Side-chain substitutions in a nanobody against an LppP/LprE family lipoprotein

The target was an LppP/LprE family lipoprotein from Actinomycetes, possibly a single domain of it.

Target sequence: MDFEWAPEQAELENYDNCAALSWILITARGGTVSTPWQIILFHQGEFIGTATYTSFGFYPNVSRIDDASIEVDYRYPLEGEGNAGASGSAISTFTYDEATGEVIHAGEFPPTQ

Starting nanobody, numbered sequentially along the chain: QVQLQESGGGLVQAGGSLRLSCAASGSDSSIAVAGWYRQAPGKQRELVAVIHGDATVYADSVKGRFTISRDNAKNTVYLQMDSLRPEDTAVYYCNALLDDDLFKPYWGQGTQVTVSS

In silico complex, binder last:
């Protein structure tokens, strides 16, 4: 019996009002390629922005590196795969910088289609 | 300049209901992400609910009792609070990210909600 995955029921598990960086995964209104998933970022519980201006079409796999940093594995279809396959992987990190109050991105995003 | 204006707070008996509103003005941009926070005296501010598009997320303490929603035509976010309890007493703040800058949060001034037993 497969689990039915329900992101709305688990969304606040990664929110942490004590952490320098924490996050909520949220899906935008469906029906367009441009807005399926977004990562909302928080510093000590307060909004500081989204991880990107654009949303990506596959569920991003987010894991914590440390109190101020997360790693995001953005999935995307390789050429020829179609939407059922998503073997492509673009790894990004996002770090809250205490000195500037900004989130610093490193790594890659999915290629432009 | 962008401003968020909260309204709808007040005094209510336990078990009652209130609807808070948060209207954005001073920009042609629409609310992209919005949330409600609350802060009781002597406590840390806590996240209550978030909305982005049709998707909503709630703190466990308010699930099933509170509903966040939005009216894009009025550029306004609402928090419907039902089955209120004395522990819901707090100053409630809205915040929002607008479509033109998803890295610039705006905050309202807060509205007091007091729930008496």
């Amino acid at each position: 019996m497969d689990f039915e995955w329900a992101p709305e029921q688990a969304e606040l598990e990664n929110y942490d009002n004590c952490a320098a960086l924490s996050w909520i995964l949220i899906t935008a209104r469906g029906g367009t390629v441009s807005t399926p998933w977004q990562i909302i970022l928080f510093h000590q519980g307060e909004f500081i922005g989204t991880a990107t201006y654009t949303s990506f079409g596959f569920y991003p796999n987010v894991s914590r590196i440390d109190d101020a940093s997360i790693e995001v594995d953005y999935r995307y279809p390789l050429e020829g795969e179609g939407n059922a396959g998503a073997s492509g992987s673009a790894i990004s990190t996002f770090t809250y910088d205490e000195a500037t109050g900004e989130v610093i991105h490193a790594g890659e995003f999915p290629p432009t289609q | 300049q962008v401003q968020l204006q909260e309204s709808g707070g007040g005094l209510v008996q336990a078990g009652g209901s209130l609807r808070l509103s948060c209207a954005a003005s001073g920009s042609d941009s629409s609310i992209a992400v919005a949330g409600w926070y609350r802060q009781a005296p002597g406590k840390q501010r806590e996240l209550v609910a978030v909305i982005h598009g049709d998707a909503t997320v709630y703190a466990d303490s308010v699930k099933g009792r509170f509903t966040i929603s939005r009216d894009n035509a009025k550029n306004t976010v609402y928090l419907q609070m039902d089955s209120l309890r004395p522990e819901d007493t707090a100053v409630y703040y809205c915040n929002a990210l607008l479509d033109d800058d998803l890295f610039k949060p705006y905050w309202g001034q807060g509205t007091q909600v007091t729930v008496s037993s």

All structures and outcomes were computed, and none was measured by experiment.

1. The substitution L97R replaced a leucine in the binder's CDR3 that rested against Gly49, in a strand of the target. With L97R in place, predicted binding was far weaker than for the starting design, which remained the running best. The complex could not be modelled with confidence, so no new contacts could be assigned. A long, charged side chain was probably difficult to fit so close to the target's backbone.

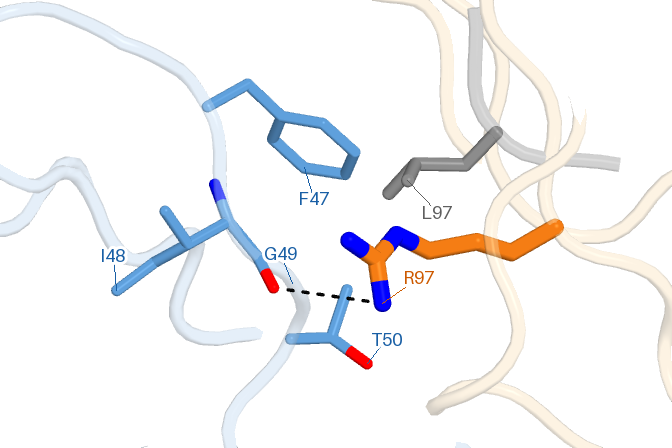
Close-up of L97R with the old side chain in gray, the new one in orange and target residues Phe47, Ile48, Gly49 and Thr50 in blue. Dashes in these pictures mark polar contacts in a single prediction; a bond that most other predictions lack is treated as absent in the text.

2. In CDR2, H52V replaced a histidine that lay against the target's Ile26 and Gln38. Following H52V, the nanobody was predicted to bind much more weakly, and the substitution was dropped. No reliable binding arrangement emerged. Histidine offers a flat ring with polar nitrogens, plausibly suited to lying between a hydrocarbon side chain and an amide, whereas valine is shorter and wholly nonpolar.

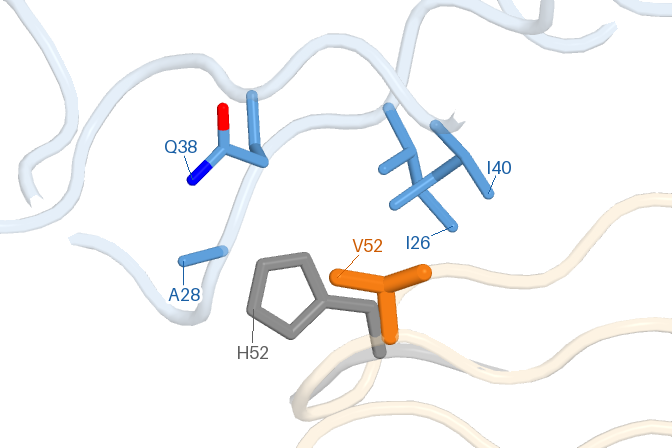
H52V laid onto the earlier design's pose, with target residues Ile26, Ala28, Gln38 and Ile40.

3. Gly35, in the binder's CDR1, only grazed the target's Phe47. Introducing G35Q brought a large decline in predicted binding, and glycine was retained. The variant's position on the target was uncertain. Glycine may have been useful for the room it left, since a glutamine here would have to fit a polar side chain beside the aromatic ring.

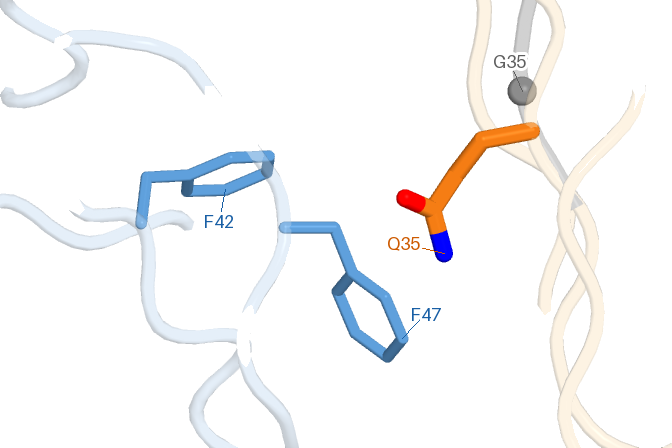
The G35Q substitution near target residues Phe42 and Phe47.

4. The substitution G53P altered a CDR2 glycine that made no consistent contact with the target. The G53P variant, modelled in complex with the target, appeared to be a far weaker binder and was set aside. It gave no dependable structure for the complex, and lost contacts at this position could not explain the result. Glycine permits backbone angles that proline forbids, so the substitution may have distorted the loop carrying the binder's His52.

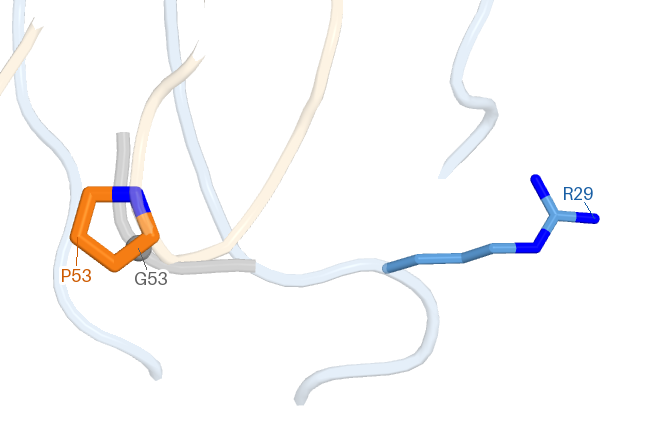
The G53P substitution, with target residue Arg29.

5. At the base of CDR3, N95V replaced an asparagine that packed against the target's Phe47. With N95V in place, predicted binding was stronger than for the running best, and the substitution was carried forward. Valine touched the same phenylalanine, so the difference probably lay in the chemistry of the contact. Burying an amide costs hydrogen bonds to water, while the similarly sized valine can cover an aromatic ring without that penalty.

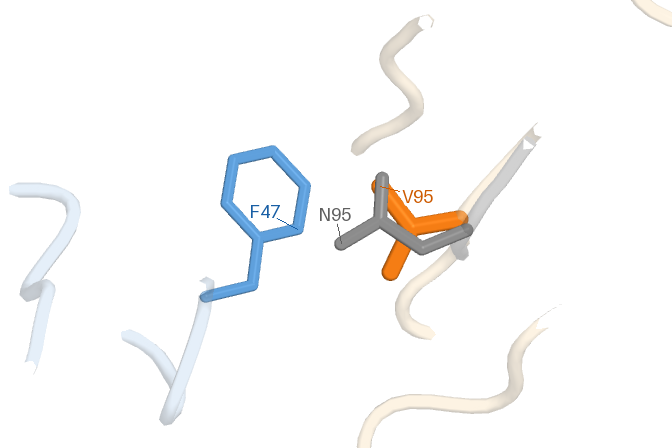
The N95V substitution beside target residue Phe47.

6. In the new running best, the binder's His52 touched the target's Ile26, Ala28 and Gln38, and H52A cut it back to a methyl group. Following H52A, the nanobody was expected to bind far more weakly, so histidine stayed. The model did not settle on a convincing complex. Like valine, alanine probably left unfilled some of the space that the ring had occupied.

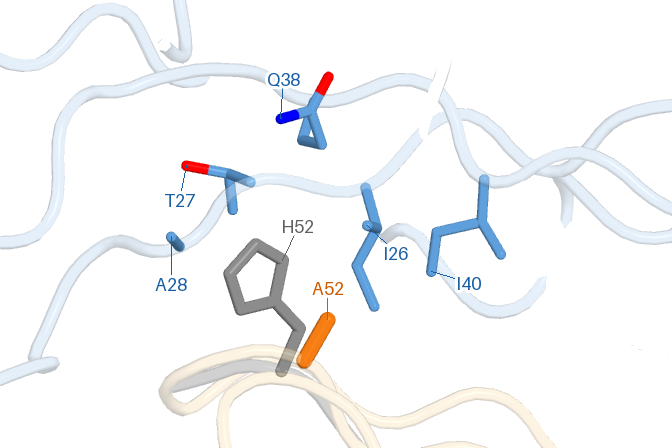
H52A superimposed on the earlier design's pose, with target residues Ile26, Thr27, Ala28, Gln38 and Ile40.

7. The substitution H52M placed a long, flexible side chain at the same CDR2 site, where histidine met the target's Ile26, Ala28 and Gln38. Introducing it produced a steep fall in predicted binding, and it was not kept. Again the complex was too uncertain to read. Methionine has roughly the bulk of histidine, so the valine, alanine and methionine variants together suggested that the site depended on the ring's shape or polarity as well as its size.

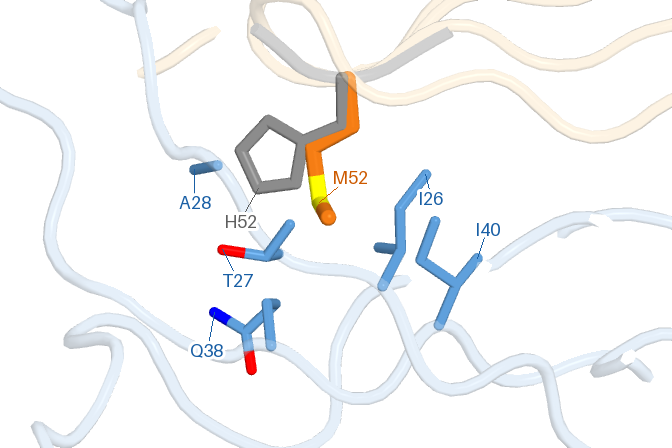
H52M placed on the earlier design's pose, with target residues Ile26, Thr27, Ala28, Gln38 and Ile40.

8. Further along CDR2, A55R replaced an alanine that sat against the target's Ile26 and Thr27. The modelled A55R variant was seemingly a much weaker binder, and the running best was unchanged. Arginine kept those contacts and also reached the target's Ala28, so the contacts alone did not account for the decline. One possibility was that its bulk and charge, near the target's positively charged Arg29, cost more than the added packing supplied.

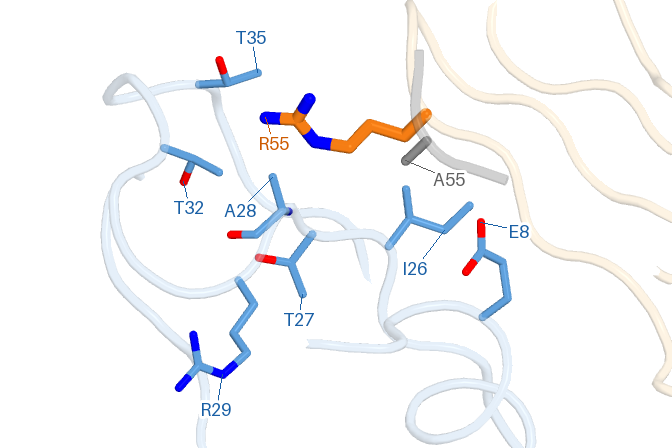
The A55R substitution, with target residues Glu8, Ile26, Thr27, Ala28, Arg29, Thr32 and Thr35.

9. Pro105, in the binder's CDR3, lay against the target's Phe47 and Ile48. With P105Y in place, computed binding was far weaker than for the running best, and proline was retained. No trustworthy placement of the variant was found. Proline both stiffens a loop and presents a compact nonpolar ring, and the larger tyrosine may have disturbed either role.

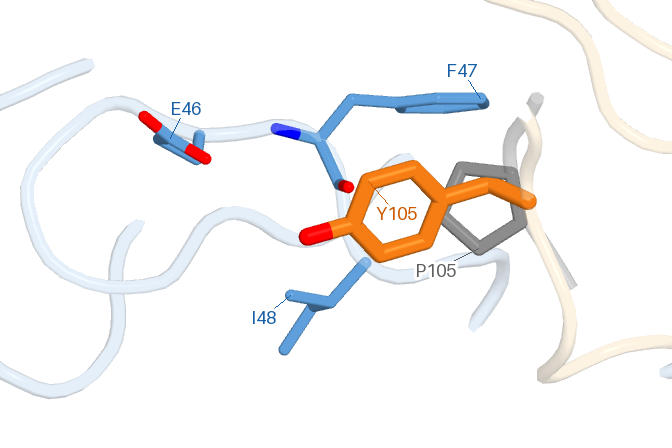
The P105Y substitution near target residues Glu46, Phe47 and Ile48.

10. The substitution F103R replaced a CDR3 phenylalanine that made only glancing contact with the target from Ile48 to Tyr53. Following F103R, the nanobody was predicted to bind more strongly, and this variant became the running best. The arginine formed hydrogen bonds to the backbone of the target's Thr50, Ala51 and Val103, and also packed against that valine. Its reach and its guanidinium group probably suited a site offering backbone carbonyls, to which a phenyl ring cannot donate conventional hydrogen bonds.

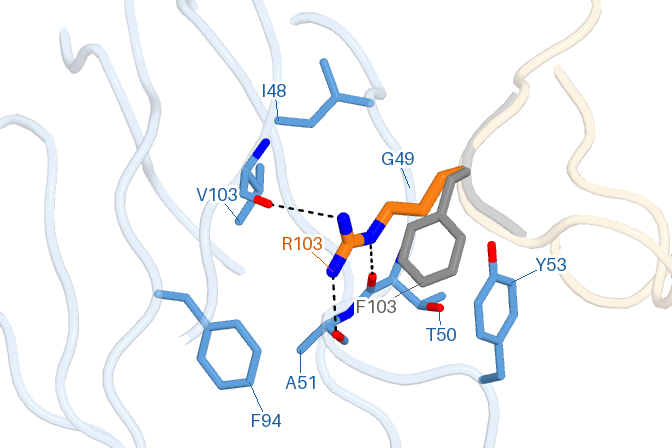
The F103R substitution, with target residues Ile48, Gly49, Thr50, Ala51, Tyr53, Phe94 and Val103.

11. In CDR2, D54L replaced an aspartate whose backbone was hydrogen-bonded to that of the target's Ala28. Introducing D54L gave no appreciable shift in predicted binding, and aspartate was kept. Leucine merely brushed the target's Arg29, while the binder's Ala55 gained contact with target Ala28 and its Val57 with target Ile26. These small rearrangements may have offset the lost bond, or the position may simply have contributed little.

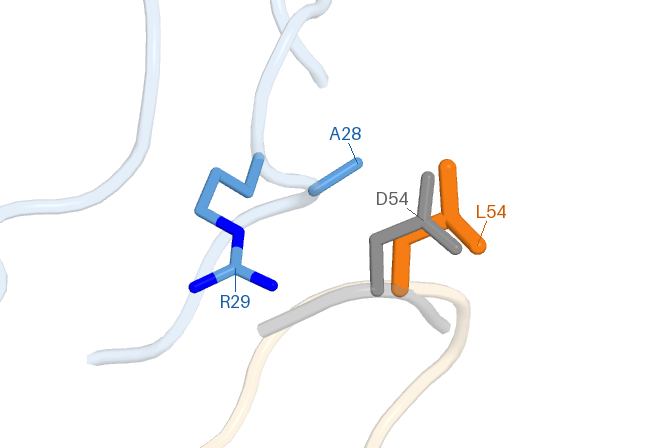
The D54L substitution beside target residues Ala28 and Arg29.

12. The substitution L97S shortened the CDR3 leucine that rested on the target's Gly49. In the modelled complex, the L97S variant appeared to be a stronger binder, and it joined N95V and F103R in the running best. Serine touched the target's Phe47 instead, and a backbone hydrogen bond between the binder's Leu102 and the target's Thr50 was lost. The contacts did not readily explain the gain. Taken with the earlier arginine variant, it suggested that space was limited here and that a small residue let the loop settle more comfortably.

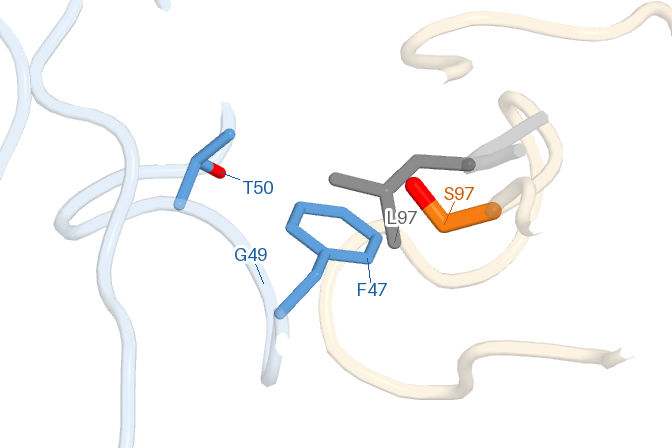
The L97S substitution, with target residues Phe47, Gly49 and Thr50.

13. Val50, in the binder's CDR2, was only in light contact with the target's Ile24, Ile26 and Phe42. With V50W in place, predicted binding was much weaker than for the running best, so valine stayed. Tryptophan packed against the target's Ile40, Phe42 and Phe47, and the binder's Leu102 gained backbone hydrogen bonding to target Thr50 and contact with target Thr54. However, the binder's Val33 and Ser97 lost touch with target Phe47, as did its Val57 with target Ile24. The large indole probably pushed its neighbors away from the hydrophobic surface, even though its chemistry suited that surface.

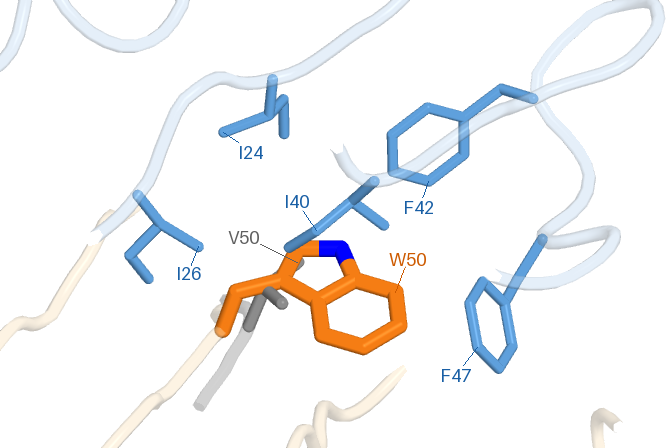
The V50W substitution among target residues Ile24, Ile26, Ile40, Phe42 and Phe47.

14. The substitution D54E lengthened the CDR2 aspartate, which in the running best lay against the target's Arg29. Following D54E, the nanobody was expected to bind about as strongly as before, and the substitution was not adopted. Glutamate made no persistent contact with the target, despite the opposite charge nearby. Since leucine had also been tolerated, this side chain probably mattered little to the interface.

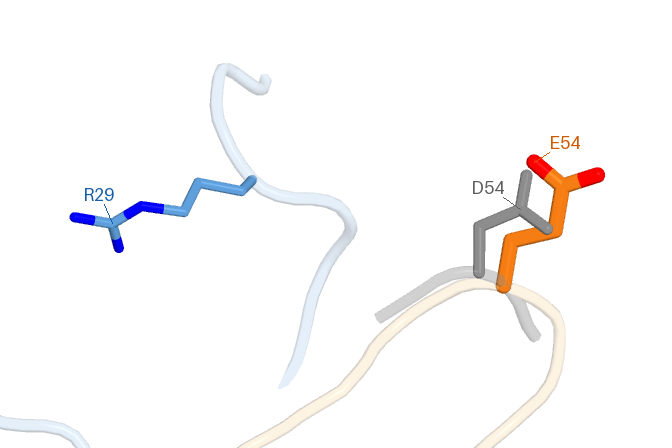
The D54E substitution, with target residue Arg29.

15. In CDR3, L102T replaced a leucine that packed against the target's Thr50 and Tyr53. Introducing L102T left predicted binding essentially unchanged, and leucine was retained. Threonine preserved both contacts and added a hydrogen bond to the target's Thr50. That bond may only have compensated for the smaller nonpolar surface and for the water that the hydroxyl had to give up.

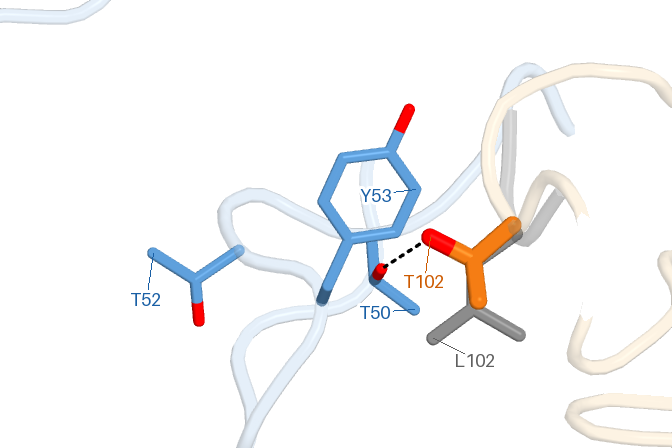
The L102T substitution near target residues Thr50, Thr52 and Tyr53.

16. The substitution V95K replaced the CDR3 valine that covered the target's Phe47. The V95K variant, modelled with the target, was seemingly a far weaker binder and was discarded. Lysine still touched target Phe47, hydrogen-bonded to its backbone and formed a salt bridge with target Glu46. Elsewhere, the binder's Arg103 gained contact with target Gly49, and its Tyr37 lost packing against target Gly45. The new polar bonds probably did not repay the cost of confining a charge beside the ring, consistent with the predicted preference for valine over asparagine.

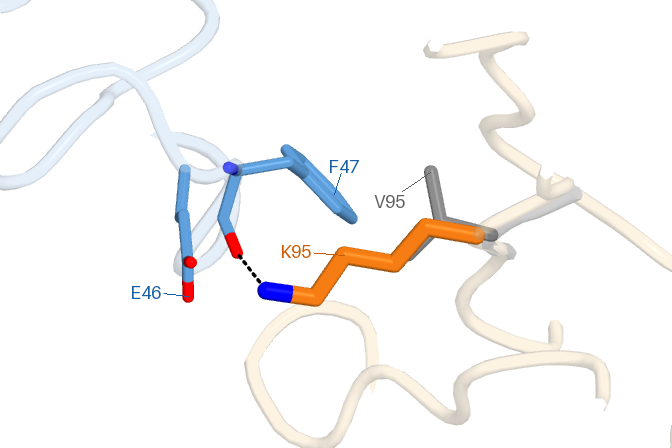
The V95K substitution beside target residues Glu46 and Phe47.

17. The substitution R103T replaced the CDR3 arginine that bonded to the backbone of the target's Thr50, Ala51 and Val103. With R103T in place, computed binding was far weaker than for the running best, and arginine stayed. Threonine only skimmed the target's Ile48, Gly49, Thr50 and Tyr53. The binder's Leu102 also lost contact with target Tyr53, although its Tyr37 gained contact with target Glu46. Threonine was apparently too short to make the arginine's hydrogen bonds, and phenylalanine had lacked the donors, suggesting that the site needed both reach and polarity.

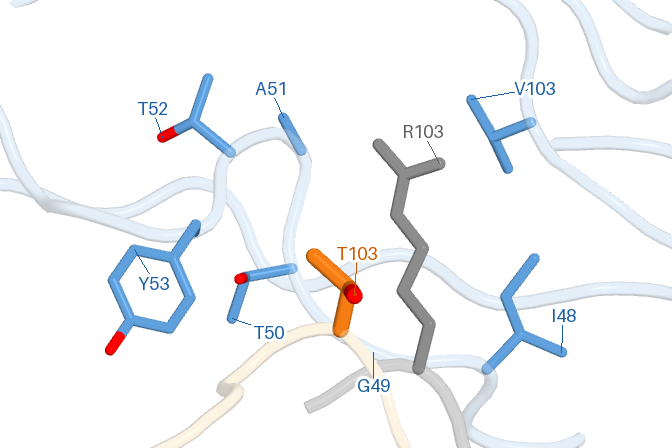
The R103T substitution, with target residues Ile48, Gly49, Thr50, Ala51, Thr52, Tyr53 and Val103.

The best design overall carried N95V, L97S and F103R, all in CDR3. It was predicted to bind far more strongly than the starting nanobody, and its interface was modelled with confidence.

Final sequence: QVQLQESGGGLVQAGGSLRLSCAASGSDSSIAVAGWYRQAPGKQRELVAVIHGDATVYADSVKGRFTISRDNAKNTVYLQMDSLRPEDTAVYYCVASLDDDLRKPYWGQGTQVTVSS

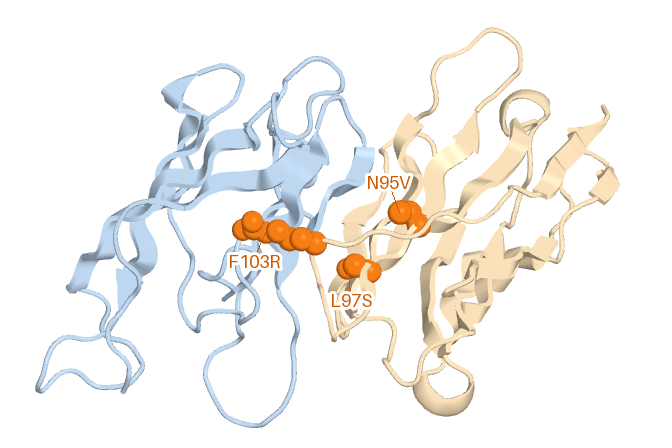
The whole final complex, with the target in pale blue, the binder in pale orange and the side chains that differ from the start as orange spheres.

The predictions favored a binder that surrounded the target's Phe47 with compact side chains: Val33, Val95, Ser97 and Pro105, with Gly35 leaving room nearby. Binder position 95 was best nonpolar and position 97 small. They also favored a long hydrogen-bond donor, arginine, at binder position 103 to reach the backbone of the target's Thr50, Ala51 and Val103. In CDR2, they favored His52 against the target's Ile26 and Gln38, with a flexible Gly53 and a small Ala55.

Other modelled contacts were never tested by substitution. The binder's Tyr37 hydrogen-bonded to the backbone of target Gly45 and Phe47, its Leu47 packed against target Tyr15 and Phe42, and its Arg45 and Lys63 formed salt bridges with target Glu46 and Glu11, respectively.

Binder positions 54 and 102 tolerated the replacements tried. The predictions disfavored added bulk at binder positions 35, 50, 55, 97 and 105, lysine at 95, proline at 53, nonpolar replacements for His52 and a short side chain at 103. On this target, they favored a side chain that fitted the available space over one that merely added contacts.